# Side-chain swaps in a minibinder against ribosomal protein bS6

The site on small ribosomal subunit protein bS6, from the Patescibacteria group, posed a problem of mixed chemistry. Its strands and neighbouring loops present aliphatic and aromatic side chains among charges of both signs, so a binder has to cover nonpolar surface while leaving those charges paired or wet. All structures here were modelled, and every effect on binding is a prediction drawn from them rather than a measurement.

Target sequence: MNRNYELVVILDPELKAEEQEKLLSKIKKQIAEAEGAIAEAKELGKKELAYPIRKKKAGIFYVFNFSLTSEKAASLEQKLRMEEQVLRFLLVVKETPLDKKEGDKGGK

Starting minibinder, 82 residues: GEVIFTRVEKTRDGDIRPVDAVDEDGNEYEIYATGRDDDDPDYYMVALRLKSDKRKRYVAFVPKDADPNNPKKGKAYLIDSQ

A model of the two together, with the target as the first chain:
Amino acid sequence: MNRNYELVVILDPELKAEEQEKLLSKIKKQIAEAEGAIAEAKELGKKELAYPIRKKKAGIFYVFNFSLTSEKAASLEQKLRMEEQVLRFLLVVKETPLDKKEGDKGGK
Amino acid sequence: GEVIFTRVEKTRDGDIRPVDAVDEDGNEYEIYATGRDDDDPDYYMVALRLKSDKRKRYVAFVPKDADPNNPKKGKAYLIDSQ
Repeated sequence: MNRNYELVVILDPELKAEEQEKLLSKIKKQIAEAEGAIAEAKELGKKELAYPIRKKKAGIFYVFNFSLTSEKAASLEQKLRMEEQVLRFLLVVKETPLDKKEGDKGGK
Repeated sequence: GEVIFTRVEKTRDGDIRPVDAVDEDGNEYEIYATGRDDDDPDYYMVALRLKSDKRKRYVAFVPKDADPNNPKKGKAYLIDSQ
């Protein structure tokens, strides 16, 4: 029942460091409360957006990789939708065949 | 980097969703996830991966009026390259 998920979150670029940390901790806590396990959390930094979202011309990008049941992933999605400081997000189930199948390339 | 959405599919509800893209160097991408249609009136948020190395994953925003006869450009943001 556990599946691997990738969550891309775009945060309000005007968040101060302490506000950003509080929001990130809240997201991690929501995953932990759903009995999920975070494999990775990456800060990709502030990036200029191709179009304004809620009048913001930039966003702070984060990527979380975690395992969770599908029922709990749907719940997490609803909670993220309620976060006003999250401009956009995309929650994607990672199908396992994407890694190291046959498409072997010299670059590692 | 900048991509052009080269193929779209029409859903049964009449919505258009992108399925393929290419960059200026000719690298081909597939869209493997699309956000909810009601998240933004004008743009889908999509996840795409490089067809030649599917470990390279990106997100992009796609105008909902993109089609093969009027291709639109989007900016792709790398989210995983290792």

At the start, the binder's Met45, Val59, Phe61 and Ile79 lay across a nonpolar stretch that included the target's Val8, Ile10, Leu44 and Leu90. Binder Asp40, Arg57 and Asp80 formed salt bridges with target Arg88, Glu6 and Lys42, respectively. Each variant was made from the running best and compared with it.

1. D37R left predicted affinity about the same. Neither aspartate nor arginine at this binder loop position kept a lasting contact with the target, which probably explains why reversing the charge mattered so little. The starting design remained the running best.

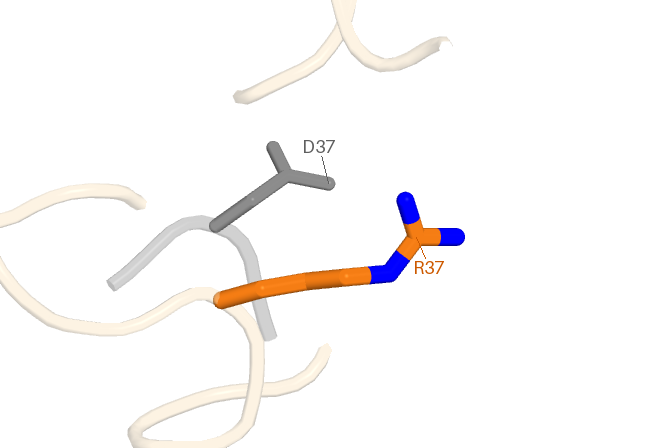
D37R, with no target residue near enough to draw; close-ups show old side chains in gray, new ones in orange and target residues in blue. Here and below, any dashes link polar atoms that lie close in one sampled model; the text follows the consensus of the predictions, so the two can differ.

2. Y32S, Y43T and R57Y together ranked level with the running best and were not kept. On binder strand 3, Ser32 gave up the tyrosine's hydrogen bond to target Glu6 and its contact with Val92. On strand 5, Tyr57 replaced a salt bridge to Glu6 with a hydrogen bond and packing. On strand 4, Thr43 still met target Tyr51 and added a hydrogen bond to Arg88. Gains and losses may have cancelled.

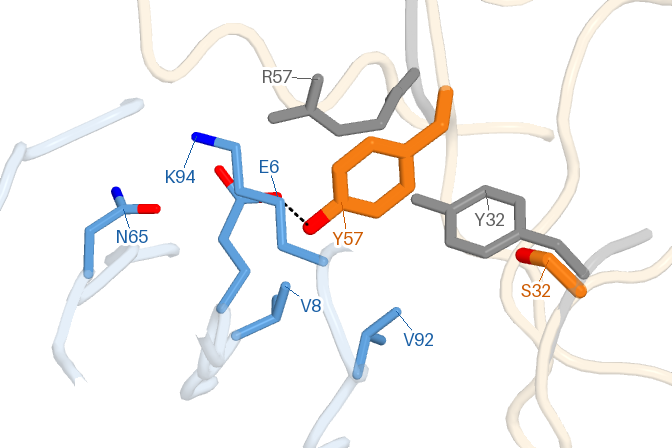
R57Y and Y32S, with target Glu6, Val8, Asn65, Val92 and Lys94.

3. M45W, F61I and Y77E were predicted to diminish binding sharply, and the variant could not be placed reliably. The binder's Met45 (strand 4) had rested against target Val8, Ile10 and Arg88 through Leu90, and its Phe61 (strand 5) against Ile10, Tyr51 and Ile53. Its Tyr77 (strand 6) had lain on the target's Lys47 and Phe61 while hydrogen bonding to the backbone of Glu48 and Ala50. Crowding by tryptophan or the loss of either ring could have been responsible.

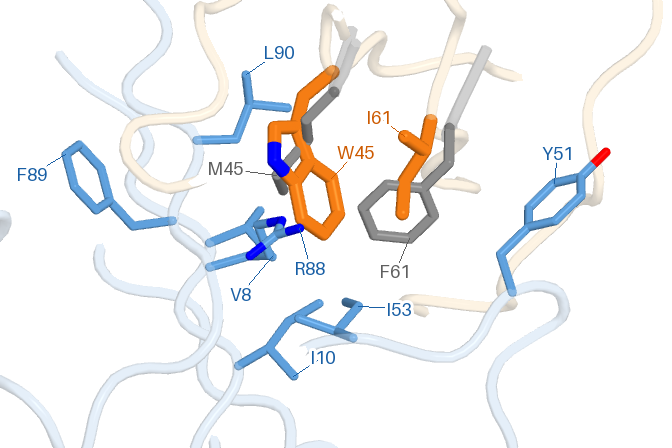
M45W and F61I, with target residues including Val8, Ile10, Tyr51 and Leu90.

4. With Y32F, Y77L and I79K, predicted affinity was far lower, and no dependable binding mode emerged. Both tyrosine swaps removed hydroxyls from binder residues that had hydrogen bonded to the target. Lys79 put a charge on strand 6 where isoleucine had fitted against target Val8, Leu44 and Val63. Burying that charge would probably be costly, though its share of the loss was not isolated.

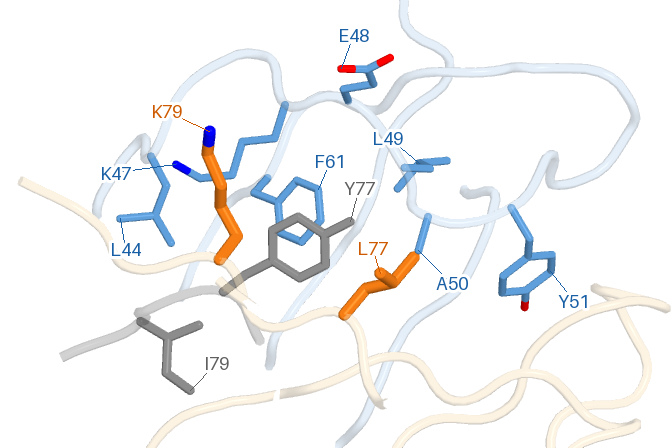
I79K and Y77L laid onto the earlier design's pose, with target Leu44, Lys47 through Tyr51, and Phe61.

5. D37R with D80S was predicted to boost binding and became the running best. Binder Arg37 again had no steady partner. On strand 6, Asp80 had paired with target Lys42 but also sat near the negative Glu6, whereas Ser80 only grazed both. Since D37R alone had changed little, D80S was the likelier cause, perhaps because relief from repulsion outweighed the lost salt bridge.

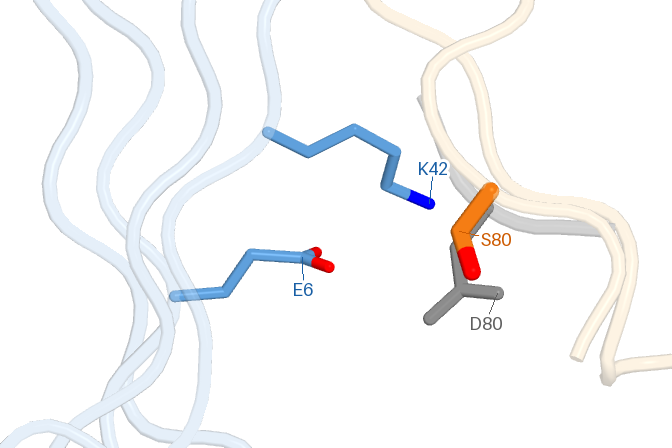
D80S, with target Glu6 and Lys42.

6. Y43V, M45V and Y77L ranked far lower, with no trustworthy placement on the target. Binder Tyr43 had touched target Tyr51, and Met45 had reached Ile10 and Arg88 through Leu90, a span that a short valine probably cannot cover. Leucine could not reproduce the side-chain hydrogen bonding of binder Tyr77. Replacing that tyrosine again accompanied a large loss, though again alongside other swaps.

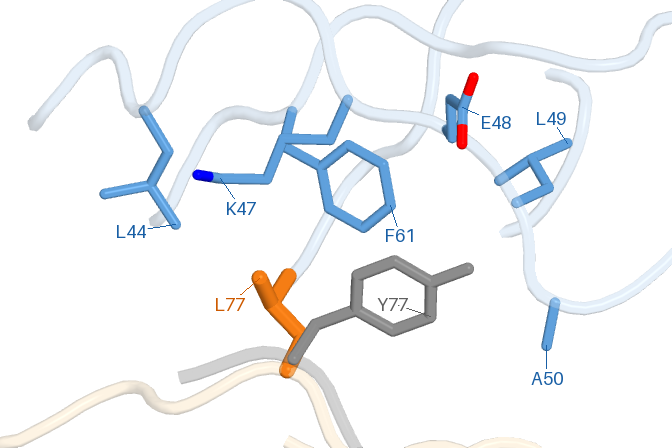
Y77L, with target Leu44, Lys47 through Ala50, and Phe61.

7. The variant carrying D40L, V46L and L78R was expected to be a much weaker binder. In a binder loop, Asp40 had formed a salt bridge with target Arg88, while Leu40 found no lasting contact. Binder strand positions 46 and 78 only brushed target Leu90 and Leu44, respectively, before and after. The lost charge pair was the most visible explanation, but the other swaps may have strained the binder's own sheet.

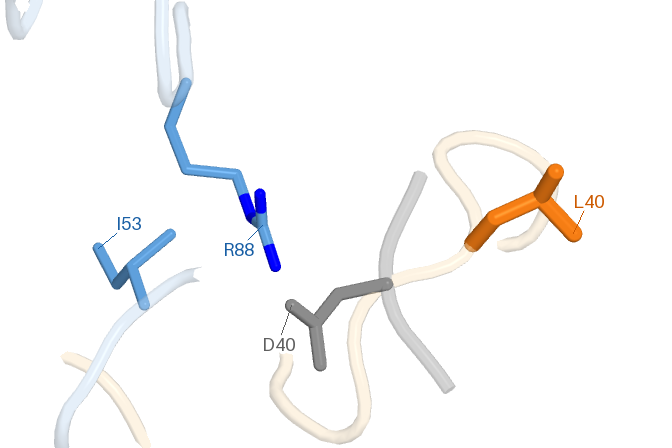
D40L, with target Ile53 and Arg88.

8. F61L was predicted to weaken binding. In the running best, the binder's Phe61 reached target Ile10, Leu49, Tyr51, Ile53 and Arg88, of which leucine retained only Ile53. A new salt bridge between binder Arg49 and target Glu95 did not make up the difference. This isolated swap suggested that nonpolar character alone is insufficient here and that the breadth of the ring matters.

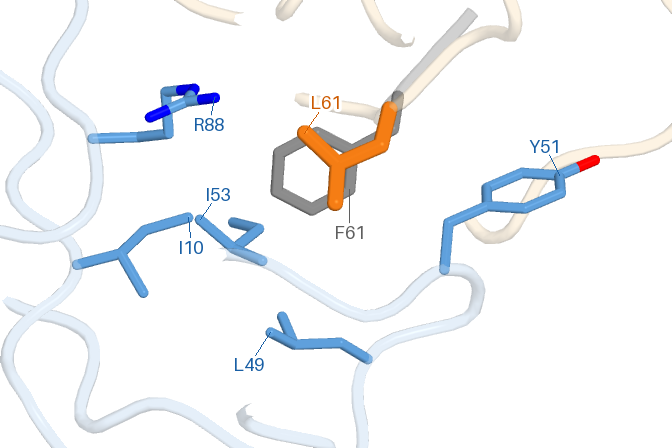
F61L, with target Ile10, Leu49, Tyr51, Ile53 and Arg88.

9. A33W, F61R and P63M gave a far lower predicted affinity and left the binder's position uncertain. Arg61 brought a charge to the largely nonpolar patch that phenylalanine had covered, close to the target's positive Arg88. Tryptophan may also have been too large where binder Ala33, on strand 3, met target Val92. Binder Pro63 had only skimmed target Tyr51. The separate effects could not be untangled.

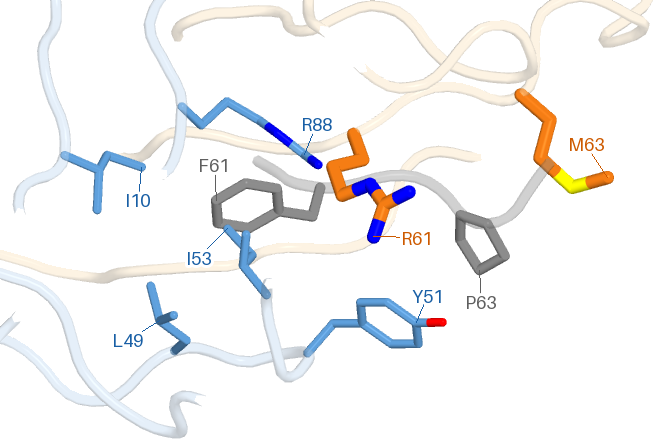
F61R and P63M, with target Ile10, Leu49, Tyr51, Ile53 and Arg88.

10. I31E, R36V and Y43F ranked much lower, and the binder shifted on the target. Its loop residue Arg36 had lain against the like-charged target Arg81; Val36 instead met Glu77 and Leu91, forming a backbone hydrogen bond with the latter. Binder Tyr32 gained a hydrogen bond to target Glu6, but Val59 came away from target Val8. Binder Phe43 still touched Tyr51, and position 31 stayed out of contact. The new contacts apparently did not offset a poorer overall fit.

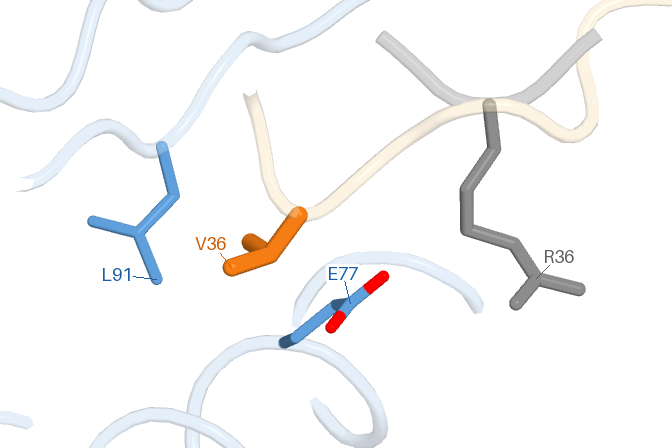
R36V, with the old binder laid onto the new pose and target Glu77 and Leu91 drawn.

11. K10R, Y43F and S80D were predicted to diminish binding. Binder position 10 had no steady contact in either form, and Phe43 stayed against target Tyr51. Asp80 recovered both its salt bridge to target Lys42 and its closeness to Glu6, while binder Met45 lost touch with target Arg88. The result fitted the idea that an acid is unwelcome at position 80, without isolating it.

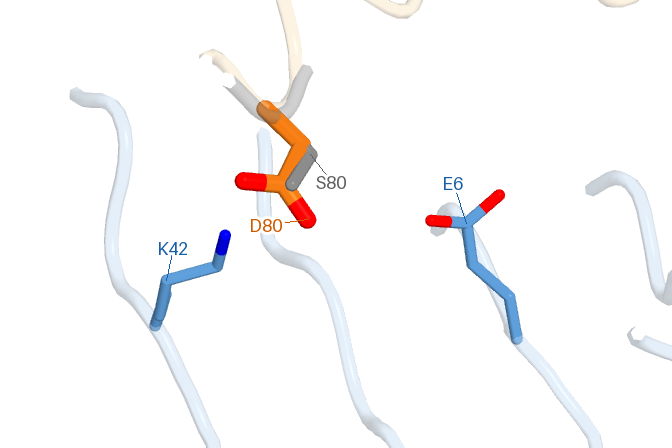
S80D, with target Glu6 and Lys42.

12. V3I, P18Y and Y43T were predicted to strengthen binding and were carried forward into the running best. Binder positions 3 and 18, on strands 1 and 2, made no steady target contact. Thr43 kept the contact with target Tyr51 and added backbone and side-chain hydrogen bonds to Arg88. The nearby binder loop also changed partners: Arg36 and Asp39 left target Arg81, Arg37 made a backbone hydrogen bond to it, and Asp38 paired with Arg88. Threonine's short reach and hydroxyl plausibly helped, although Y43T had brought no net gain among the swaps of variant 2.

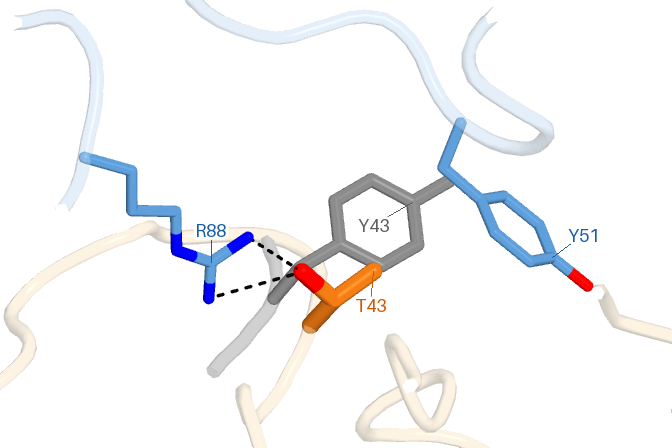
Y43T, with target Tyr51 and Arg88.

13. I31P, T43Y and P68E produced what was expected to be a weaker binder. The restored Tyr43 touched target Tyr51 but lacked the hydrogen bonds to Arg88. Binder Phe61 gained contact with Tyr51, while Pro63 and Lys73 lost theirs. This supported threonine at position 43, with a caveat: although binder positions 31 and 68 had no steady target contact, adding proline to a strand or removing it from a loop could disturb the fold.

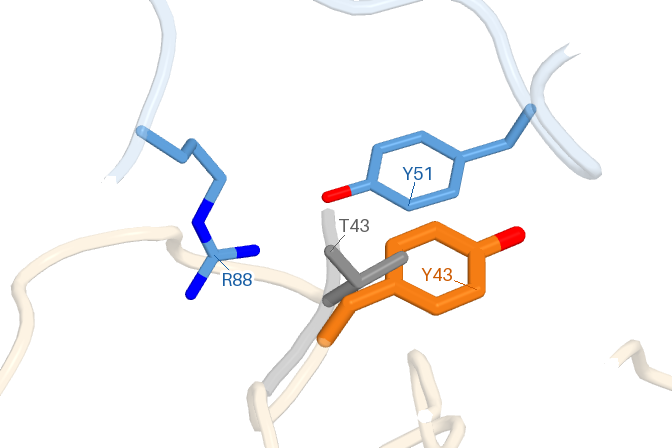
T43Y, with target Tyr51 and Arg88.

14. Y32E with V46W ranked lower. Binder positions 32 and 46 made only glancing contact with target Val92 and Leu90, respectively, both before and after the swaps. The contacts did not explain the decline.

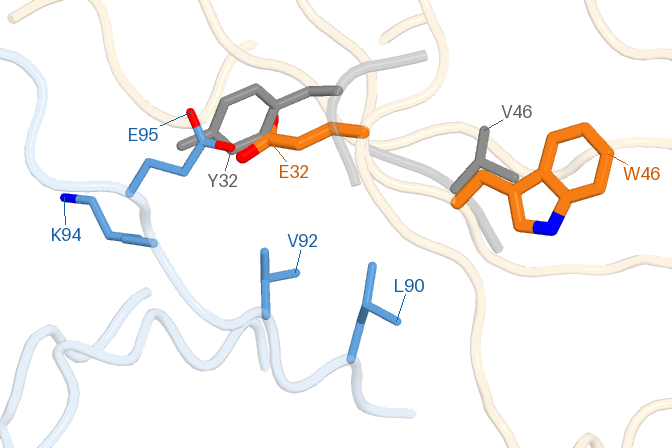
Y32E and V46W, with target Leu90, Val92, Lys94 and Glu95.

15. Predicted affinity was far lower with V46P and F61S. Binder Ser61 hydrogen bonded to the backbone of target Tyr51 but gave up the ring's contacts with Ile10, Ile53 and Arg88. Binder Met45 also left target Phe89 and Leu90, and Arg37 lost its bond to target Arg81. Losing the ring probably hurt, as in variant 8, and Pro46, still at the fringe of Leu90, may have distorted the strand carrying Met45.

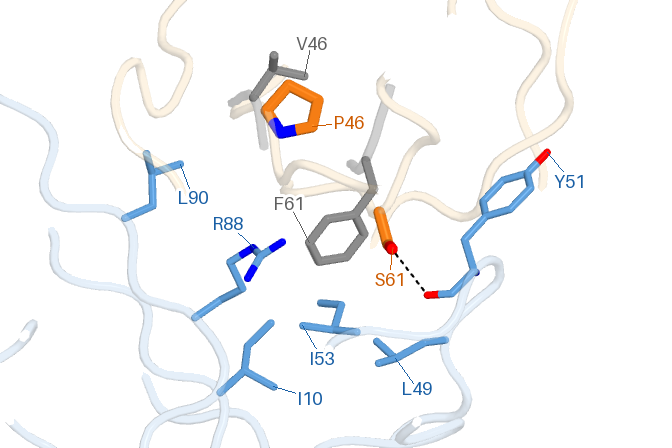
F61S and V46P, with target Ile10, Leu49, Tyr51, Ile53, Arg88 and Leu90.

16. I4D ranked higher and became the running best. Neither side chain at this position on binder strand 1 held a target contact. Elsewhere, binder Asp39 regained its salt bridge with target Arg81 and Arg36 moved back near that residue, while the links from binder Arg37 to Arg81 and Asp38 to Arg88 disappeared. The effect was presumably indirect, as this exchange offered no clear reason for the gain.

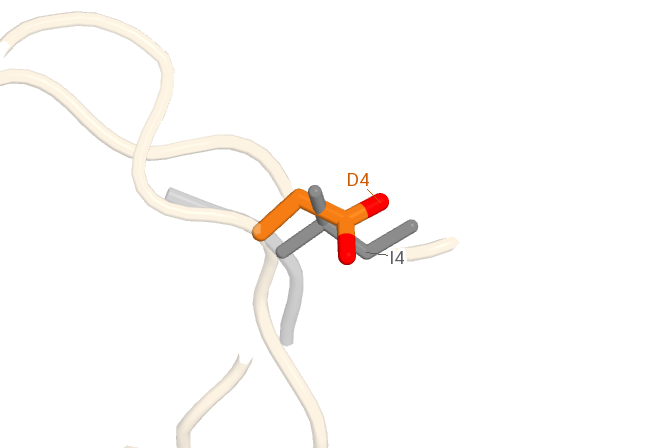
I4D, with no target residue near enough to draw.

Variant 16 was the best overall. It carried V3I, I4D, P18Y, D37R, Y43T and D80S, ranked far higher than the starting design, and had a confidently modelled interface.

Final sequence: GEIDFTRVEKTRDGDIRYVDAVDEDGNEYEIYATGRRDDDPDTYMVALRLKSDKRKRYVAFVPKDADPNNPKKGKAYLISSQ

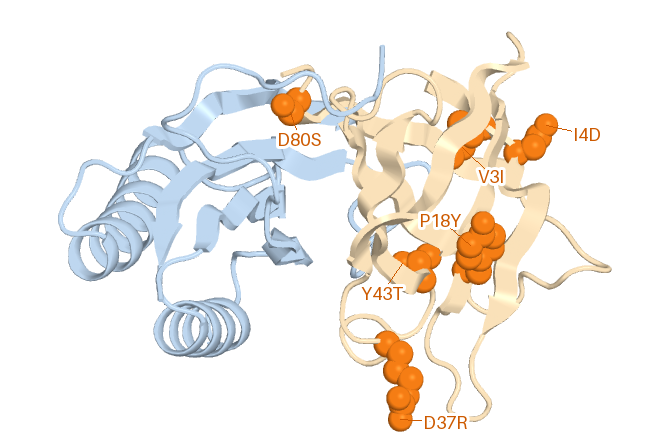
The whole final complex, with the target in pale blue, the binder in pale orange and side chains that differ from the start as orange spheres.

For this target, the predictions favor a nonpolar centre built on the binder's strands. The clearest preference is for a broad ring at binder position 61, facing target Ile10, Ile53 and Arg88, where even leucine fell short. They also favor keeping a long, flexible Met45 against target Val8, Phe89 and Leu90, a hydrogen-bonding Tyr77 at the backbone of target Glu48 and Ala50, and an aliphatic Ile79 against target Val8, Leu44 and Val63. Those positions were changed only in combinations, so their individual importance is less certain.

Around that centre, the predictions favor a small hydrogen-bonding threonine at binder position 43, loop acids such as Asp39 and Asp40 near target Arg81 and Arg88, and a neutral serine at position 80 beside target Glu6. They argue against shrinking or charging the central side chains, returning an acid to position 80 and, more tentatively, introducing proline into the binder's strands.